# Mutations in an antibody Fv modelled against Rhizobium NapD

The surface covered by this antibody Fv on its target, the Rhizobium chaperone NapD, comprised two helical stretches, a loop and a small part of a strand. Every structure and binding effect described here was computed, and none of the antibodies was made or assayed.

Target sequence: MVDAPAVWHISSAVVVAHPARAVEVAATIARFPDVEVHAVSGSKIVIVIEGERLGALGDRLIEISALAGVVSANMVFEQTMPQENTP

Starting Fv: VH: EVQLVESGGDLVKPGGSLKLSCAASGFAFSEYDMSWVRQTPDKRLEWVATIFKSGSFQYYPDTVKGRFTISRDNAKNTLYLQMSSLKSEDTAMYYCTRINDYDGVYSDYFDYWGQGTSVTVSS VL: NIMMTQSPSSLAVSAGEKVTMNCKSSQSLLQKVIGKDFLAWYQQKPGQSPKLLIYWASKRASGVPDRFTGSGSGTDFTLTISSVQTEDLAVYYCHQSLTLDQETFGGGTKLEIK

A model of the two together, with the target as the first chain:
């Protein structure tokens, strides 16, 4: 049974990459299905991670922080909200 | 010369298990992400698994998730695919593939393929 | 899931003729960070493993003759062989790699030489 009301989690984070690898890191991160890259500026990459499970968002940040060329990945903002009802 | 040589394909019964190996040579194996891609008897190609160069991250399609495990031994230049709970639809030629990590590309394209090893799942 | 549909399923031409085959994806393959379509073409000759022809929808891989041209963007892609050679007898597959949890191939286009 998968029809239960959804709770929606949104986290924004700043990923700091080695300057020479920032585009490579951003392109890799963008391939995660639950991640959107919002900005790349110098060594900093602003991302949004969203989904149904808060634990999955945290797991994704750990994965990102372990990617080659990543110096750090830190959550900036987190919000939990009910999923929008139909229009 | 880049070479990928698969082995371990066999005839197995449904529900069985099998472990495939891929011996890599001619390149710095530990610097490349790797994949398994299979070709079914009707000639369709299906991506089966990807593993990052570090060995720390693996990705699978839903069709094999929970049944197949990709792994690598960078010291032995070897890629593995452990298959369990095998089904008739897993019958295929299994290819070891290298993912190109060329500067500026940032997409998976399989720039080298082995010759394949044949897996048949039949009663 | 991103569905990849190739057409035609097969065709036969004489050597020297131009061939066009199509690949359509159910979703845009544009990767916004680098502005490229994550679409590749592979060639599989009889009895051989697939070989990479095209990546980024239009870039030829190393050693691929310039008679092979990839084009298109978004959801509609084309592989063109400008003057077919007898050694081009193969099945051609398109492939998308937009996200890490899903990579899919089209069903293939079989090219025969009369």
């Amino acid at each position: 049974m998968v029809d239960a009301p959804a709770v929606w989690h949104i986290s924004s984070a700043v990923v700091v990459a080695h300057p020479a690898r920032a585009v490579e890191v951003a392109a890799t991160i963008a391939r995660f299905p639950d991640v959107e890259v919002h900005a790349v500026s110098g060594s900093k990459i602003v991302i949004v991670i969203e989904g149904e499970r808060l634990g999955a968002l945290g797991d994704r940040l750990i994965e990102i922080s372990a990617l080659a060329g990543v110096v750090s990945a830190n959550m900036v903002f987190e919000q939990t909200m009910p999923q929008e009802n139909t229009p | 010369e880049v070479q990928l040589v698969e082995s371990g394909g066999d005839l197995v019964k449904p529900g069985g298990s099998l472990k495939l190996s891929c011996a890599a040579s001619g390149f710095a194996f530990s610097e490349y992400d790797m994949s398994w891609v299979r070709q079914t008897p009707d000639k369709r190609l299906e991506w089966v698994a990807t593993i990052f160069k570090s060995g720390s991250f693996q990705y699978y399609p839903d069709t094999v998730k929970g049944r197949f495990t990709i792994s690598r031994d960078n010291a032995k230049n070897t890629l593995y695919l452990q298959m369990s709970s095998l089904k008739s639809e897993d019958t295929a030629m299994y290819y070891c593939t290298r993912i190109n990590d060329y500067d500026g590309v940032y997409s998976d394209y399989f720039d080298y393929w082995g010759q394949g090893t044949s897996v048949t799942v039949s009663s | 899931n991103i569905m990849m549909t190739q057409s035609p399923s097969s065709l036969a031409v004489s050597a020297g003729e131009k061939v066009t085959m199509n690949c359509k994806s159910s979703q845009s393959l544009l990767q916004k960070v680098i502005g490229k379509d994550f679409l590749a073409w592979y060639q599989q000759k009889p009895g051989q493993s697939p070989k990479l022809l095209i990546y980024w929808a239009s870039k030829r891989a190393s050693g691929v003759p310039d008679r092979f041209t990839g084009s298109g963007s978004g959801t509609d892609f084309t592989l063109t062989i400008s003057s077919v050679q007898t050694e081009d007898l193969a099945v051609y597959y398109c492939h998308q790699s937009l996200t890490l949890d899903q990579e899919t191939f089209g069903g293939g286009t079989k090219l025969e030489i009369k």

Numbering is sequential along each chain and follows no antibody scheme. Binder residues are labelled heavy or light, and all others belong to NapD. Each candidate was built from the running best and ranked against it.

## Light Gln31→Val

In CDR-L1, light Gln31 hydrogen-bonded to the backbone of NapD Ala27. With valine in its place, the candidate ranked far lower than the starting design. No reliable binding mode emerged. Valine has no polar side-chain group, so loss of that bond was a plausible cause.

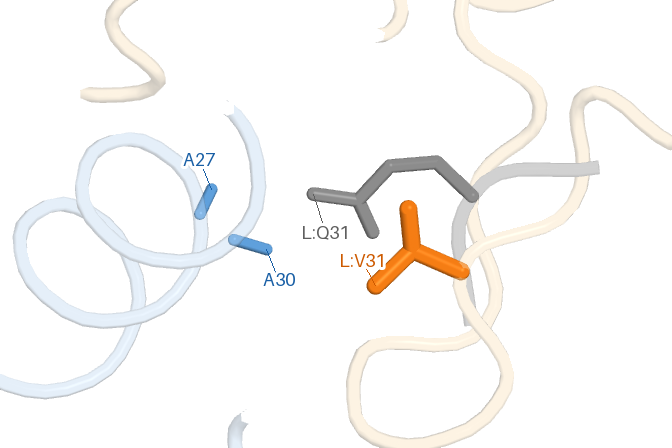
Light Gln31→Val beside NapD Ala27 and Ala30, with the old side chain in gray, the new one in orange and target residues in blue. These views use one predicted model apiece and draw its polar contacts as dashes; only those that persist from model to model count as bonds in the text.

## Heavy Tyr59→Lys

Lysine replaced heavy Tyr59, a CDR-H2 residue that rested against NapD Phe32. This candidate ranked far lower, and its placement on the target was uncertain. A flexible, charged chain probably substituted poorly for a ring beside phenylalanine.

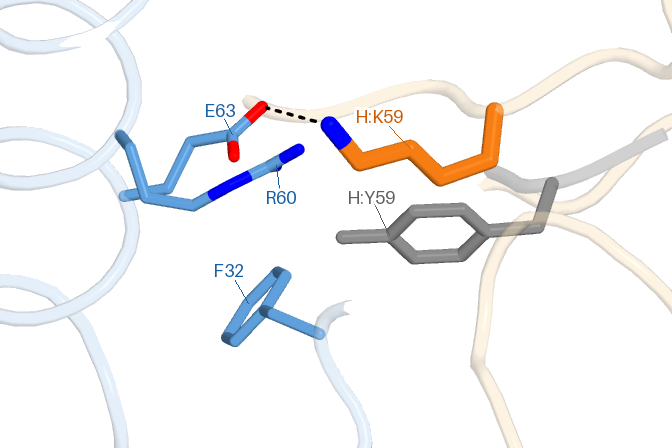
Heavy Tyr59→Lys with NapD Phe32, Arg60 and Glu63.

## Light Thr99→Arg

Light Thr99 in CDR-L3 only grazed NapD Arg31 and Pro33. Mutation to arginine left the ranking essentially unchanged and was not kept. The arginine formed a hydrogen bond to the backbone of NapD Phe32, a gain perhaps offset by the cost of ordering a long side chain.

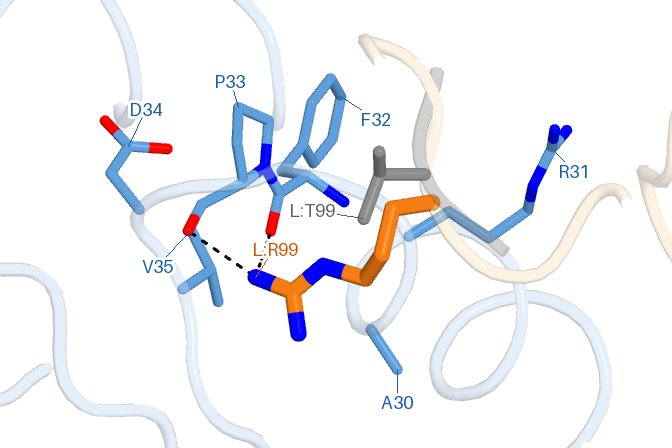
Light Thr99→Arg alongside NapD Ala30 through Val35.

## Heavy Phe57→Val

Heavy Phe57 in CDR-H2, which lay against NapD Glu63, was shortened to valine. The candidate ranked about level with the starting design, which remained the running best. Valine made only marginal contact with NapD Phe32, while heavy Tyr59 gained contact with Pro33 and a hydrogen bond to Arg60. These gains may have compensated for the missing ring.

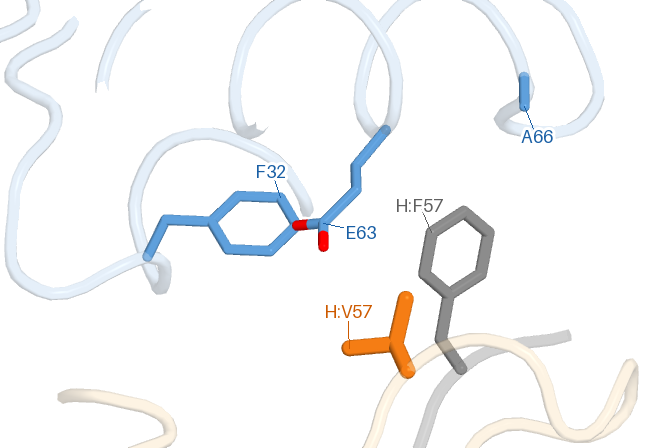
Heavy Phe57→Val with NapD Phe32, Glu63 and Ala66.

## Heavy Phe57→Trp / light Ile34→Val / light Ser97→Asn / light Leu98→Tyr

Four mutations came together. Heavy Phe57, against NapD Glu63, became tryptophan, and light Ile34, which skimmed Val23 and Ala27, became valine. Light Ser97, whose backbone hydrogen-bonded to NapD Arg31, became asparagine, and light Leu98, in faint contact with that arginine, became tyrosine.

The combination ranked lower. Its complex was too uncertain for contacts to be assigned, and no single mutation could be held responsible.

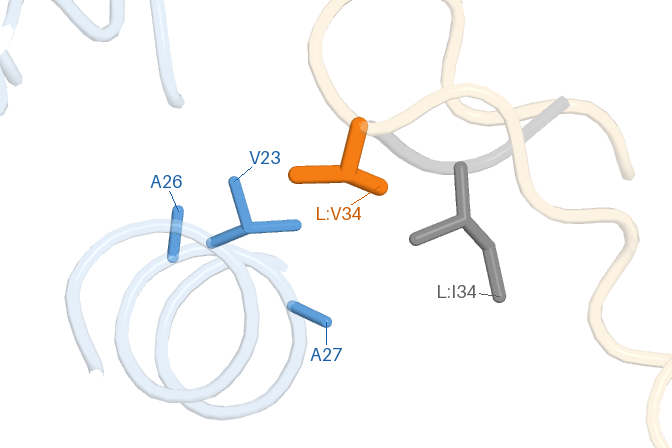
Light Ile34→Val with NapD Val23, Ala26 and Ala27.

## Heavy Asp108→Gln / light Ile34→Tyr / light Phe38→Glu / light Asp101→Asn

Glutamine replaced heavy Asp108, a salt-bridge partner of NapD Arg31, and glutamate replaced light Phe38, which lay against the same arginine. Light Ile34, at the fringe of NapD Val23 and Ala27, became tyrosine, and light Asp101, against Pro33, became asparagine.

This candidate ranked lower and yielded no dependable structure of the complex. Removing both a charge partner and an aromatic neighbour from NapD Arg31 may have contributed, although the effects were not separated.

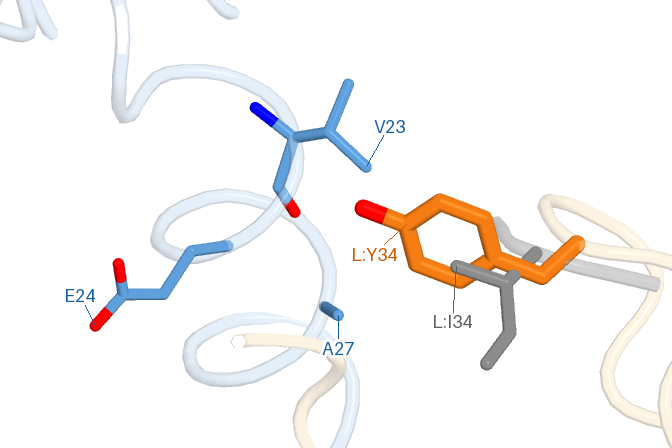
Light Ile34→Tyr, superimposed on the earlier design's pose, with NapD Val23, Glu24 and Ala27.

## Light Thr99→Ala

Light Thr99, with its glancing contacts to NapD Arg31 and Pro33, was trimmed to alanine. The result ranked far lower and could not be positioned with confidence. Such slight contacts did not explain the drop. Because arginine was tolerated here, the loop may have needed a side chain larger or more polar than alanine.

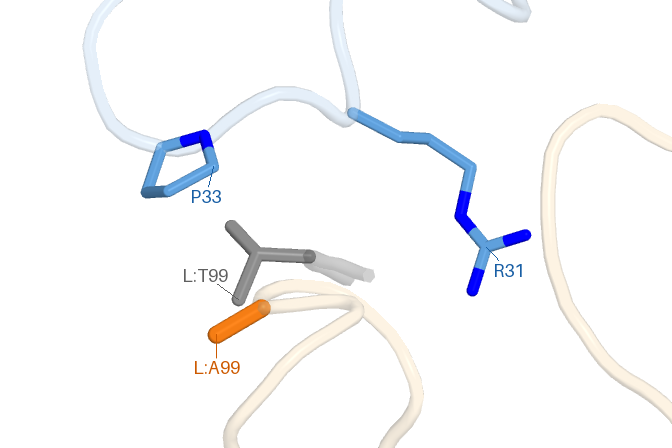
Light Thr99→Ala, superimposed on the earlier design's pose, with NapD Arg31 and Pro33.

## Light Leu100→Phe

Light Leu100 in CDR-L3 sat against NapD Arg31 and Phe32 and shared a main-chain hydrogen bond with Arg31. The phenylalanine candidate ranked higher and became the running best. It preserved those interactions and also reached NapD Thr28, suggesting that the broader ring covered the end of the helix more fully.

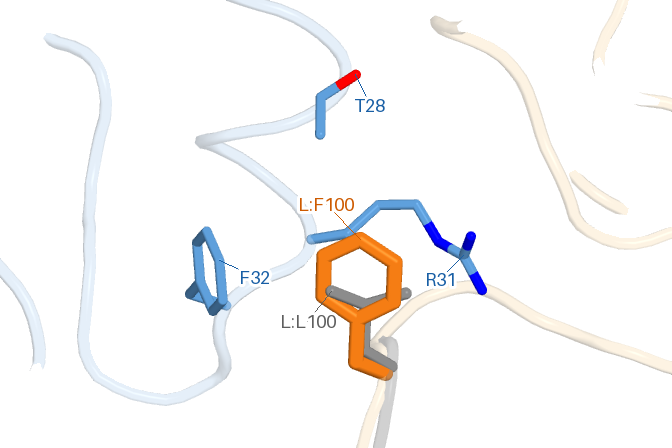
Light Leu100→Phe with NapD Thr28, Arg31 and Phe32.

## Light Phe100→Trp

Light Phe100, now touching NapD Thr28, Arg31 and Phe32, was enlarged to tryptophan. The candidate ranked far lower, so phenylalanine stayed. No trustworthy interface was obtained. Taken together, leucine, phenylalanine and tryptophan suggested a site with room for one ring but not a fused pair.

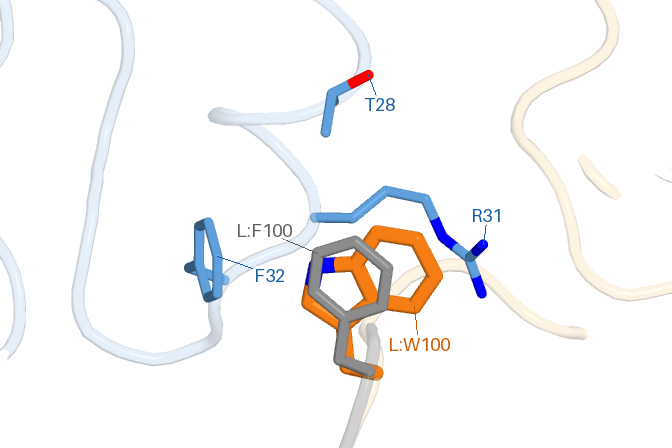
Light Phe100→Trp with NapD Thr28, Arg31 and Phe32.

## Heavy Phe57→Ser / heavy Ser107→Thr / light Val33→Ile / light Ile34→Asn

Heavy Phe57, by then against NapD Glu63 and Ala66, became serine, and heavy Ser107, which brushed Arg31, became threonine. Light Val33, resting on NapD Ala26, Ala27 and Val37, became isoleucine, and light Ile34, loosely touching Val23 and Ala27, became asparagine.

The set ranked higher, and all four mutations were carried forward. Heavy Ser57 hydrogen-bonded to NapD Glu63, while heavy Thr107 remained peripheral. Light Ile33 extended its nonpolar contact to NapD Val23, and light Asn34 hydrogen-bonded to Glu24 and settled against Ala27. Elsewhere, heavy Tyr106 gained contact with NapD Leu67, light Gln31 lost its bond to Ala27, and light Thr99 lost close contact with Arg31.

Polar partners for the two glutamates and fuller coverage of the nonpolar patch probably helped, but no mutation could be credited alone. The light Gln31 bond appeared dispensable in this background, so its loss may not fully explain the earlier valine result.

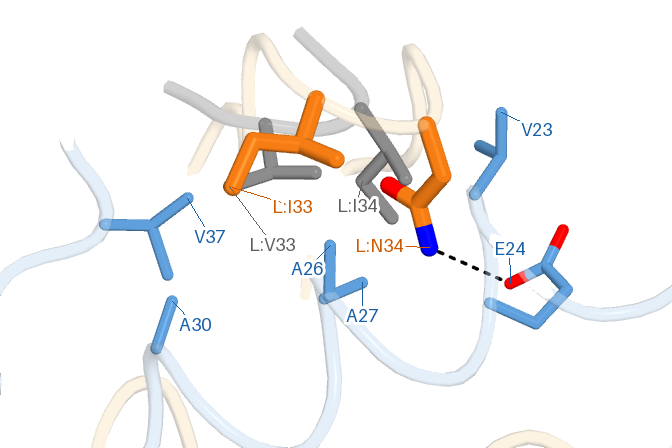
Light Val33→Ile / light Ile34→Asn with NapD Val23, Glu24, Ala26, Ala27, Ala30 and Val37.

## Light Phe38→Tyr

Tyrosine added a hydroxyl to light Phe38, the CDR-L1 ring flanking NapD Arg31. Ranking higher, this candidate took over as the running best. The ring still met Arg31, and heavy Asp108 regained close contact with that arginine, while light Glu103 lost its salt bridge to it. No new hydrogen bond to the target accounted for the gain, which may have reflected a subtle reseating of the arginine.

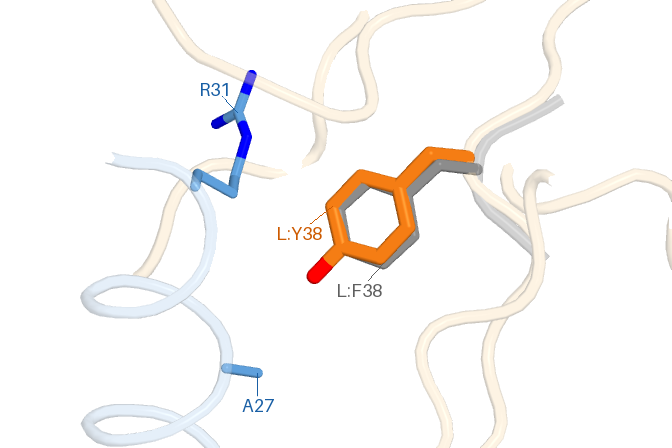
Light Phe38→Tyr with NapD Ala27 and Arg31.

## Heavy Ser57→Asn

Heavy Ser57, hydrogen-bonded to NapD Glu63, was exchanged for asparagine. The ranking hardly moved, and serine was retained. Asparagine kept the bond and lay more closely against Glu63, but heavy Asp108 lost its close contact with NapD Arg31. Either small hydrogen-bond donor seemed adequate here.

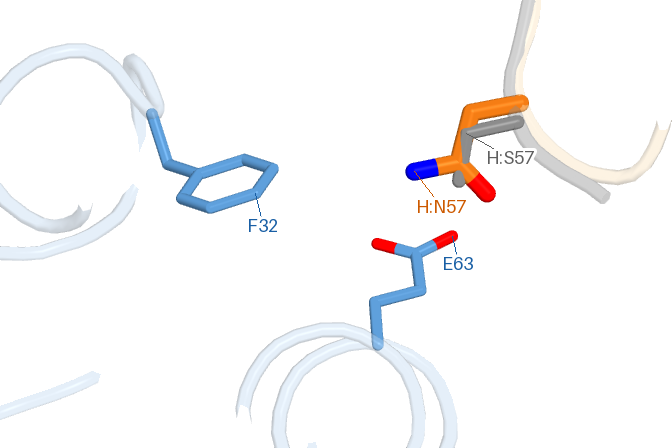
Heavy Ser57→Asn with NapD Phe32 and Glu63.

## Light Tyr38→Trp

Light Tyr38, lying against NapD Arg31, was mutated to tryptophan. The candidate ranked lower than the running best. Tryptophan still met Arg31, so the contacts left the decline unexplained, although the bulkier ring may have fitted less well.

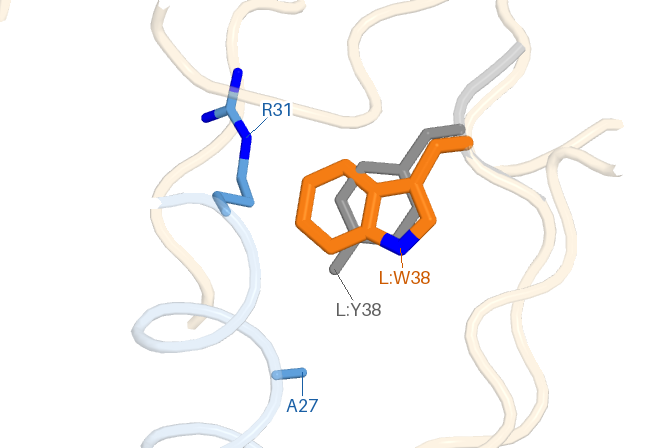
Light Tyr38→Trp with NapD Ala27 and Arg31.

## Light Glu103→Asp

Light Glu103 in CDR-L3, by now only brushing NapD Arg31, was shortened to aspartate. The two designs ranked about equally, and glutamate stayed. Aspartate had no persistent target contact. The backbone of heavy Tyr106 gained a hydrogen bond to NapD Thr28, while heavy Asp108 lost close contact with Arg31. The light-chain acid probably contributed little at this stage.

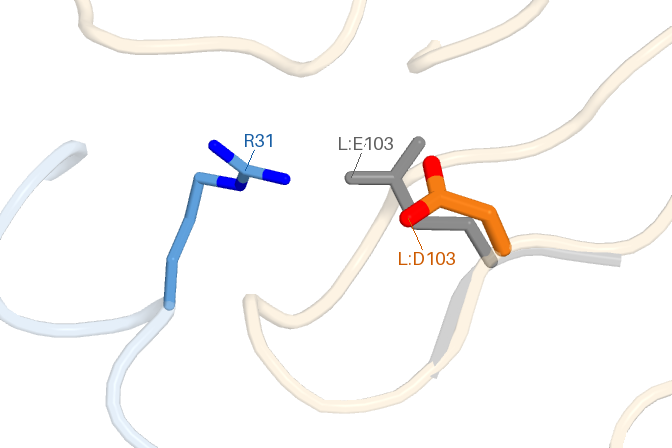
Light Glu103→Asp with NapD Arg31.

## Light Tyr38→Asn

Asparagine replaced the ring of light Tyr38 beside NapD Arg31. This candidate ranked lower and was set aside. The new side chain made no lasting contact with the target, probably because it was too short to offer the arginine a comparable flat surface.

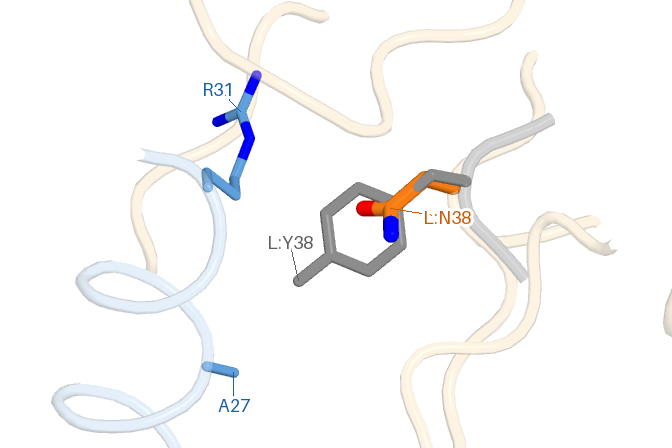
Light Tyr38→Asn with NapD Ala27 and Arg31.

## The final design

The overall best carried heavy Phe57→Ser / heavy Ser107→Thr / light Val33→Ile / light Ile34→Asn / light Phe38→Tyr / light Leu100→Phe. It ranked far higher than the starting design, and its interface was predicted with moderate confidence.

Final Fv: VH: EVQLVESGGDLVKPGGSLKLSCAASGFAFSEYDMSWVRQTPDKRLEWVATIFKSGSSQYYPDTVKGRFTISRDNAKNTLYLQMSSLKSEDTAMYYCTRINDYDGVYTDYFDYWGQGTSVTVSS VL: NIMMTQSPSSLAVSAGEKVTMNCKSSQSLLQKINGKDYLAWYQQKPGQSPKLLIYWASKRASGVPDRFTGSGSGTDFTLTISSVQTEDLAVYYCHQSLTFDQETFGGGTKLEIK

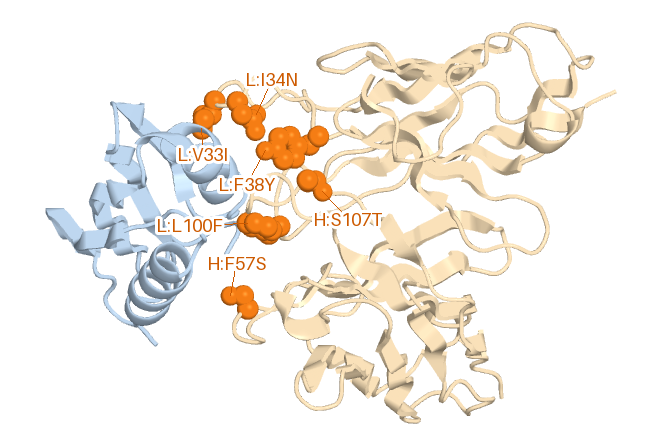
The whole final complex, with NapD in pale blue, the Fv in pale orange and side chains that differ from the start as orange spheres.

## What the predictions favored

The modelled interface centred on NapD Arg31, which met a salt bridge from heavy Asp108, backbone hydrogen bonds from light Ser97 and light Phe100, and the rings of light Tyr38 and light Phe100. Aromatic faces generally suit arginine's flat, charged group, and the predictions favored a single ring at both positions. Neighbouring NapD Phe32 was also met by aromatics, namely light Phe100, heavy Phe52 and heavy Tyr59, the last of which hydrogen-bonded to NapD Arg60.

Around this core, the favored design placed nonpolar light Ile33 on NapD Ala26, Ala27 and Val37, and small polar residues at light 34 and heavy 57 opposite Glu24 and Glu63, although these were introduced as a group. Light Lys36 supplied a salt bridge to NapD Glu24.

The predictions disfavored tryptophan at light 38 or light 100, asparagine at light 38, lysine at heavy 59 and valine at light 31. They also disfavored alanine at light 99, where sparse target contact did not mean that the side chain could safely be trimmed.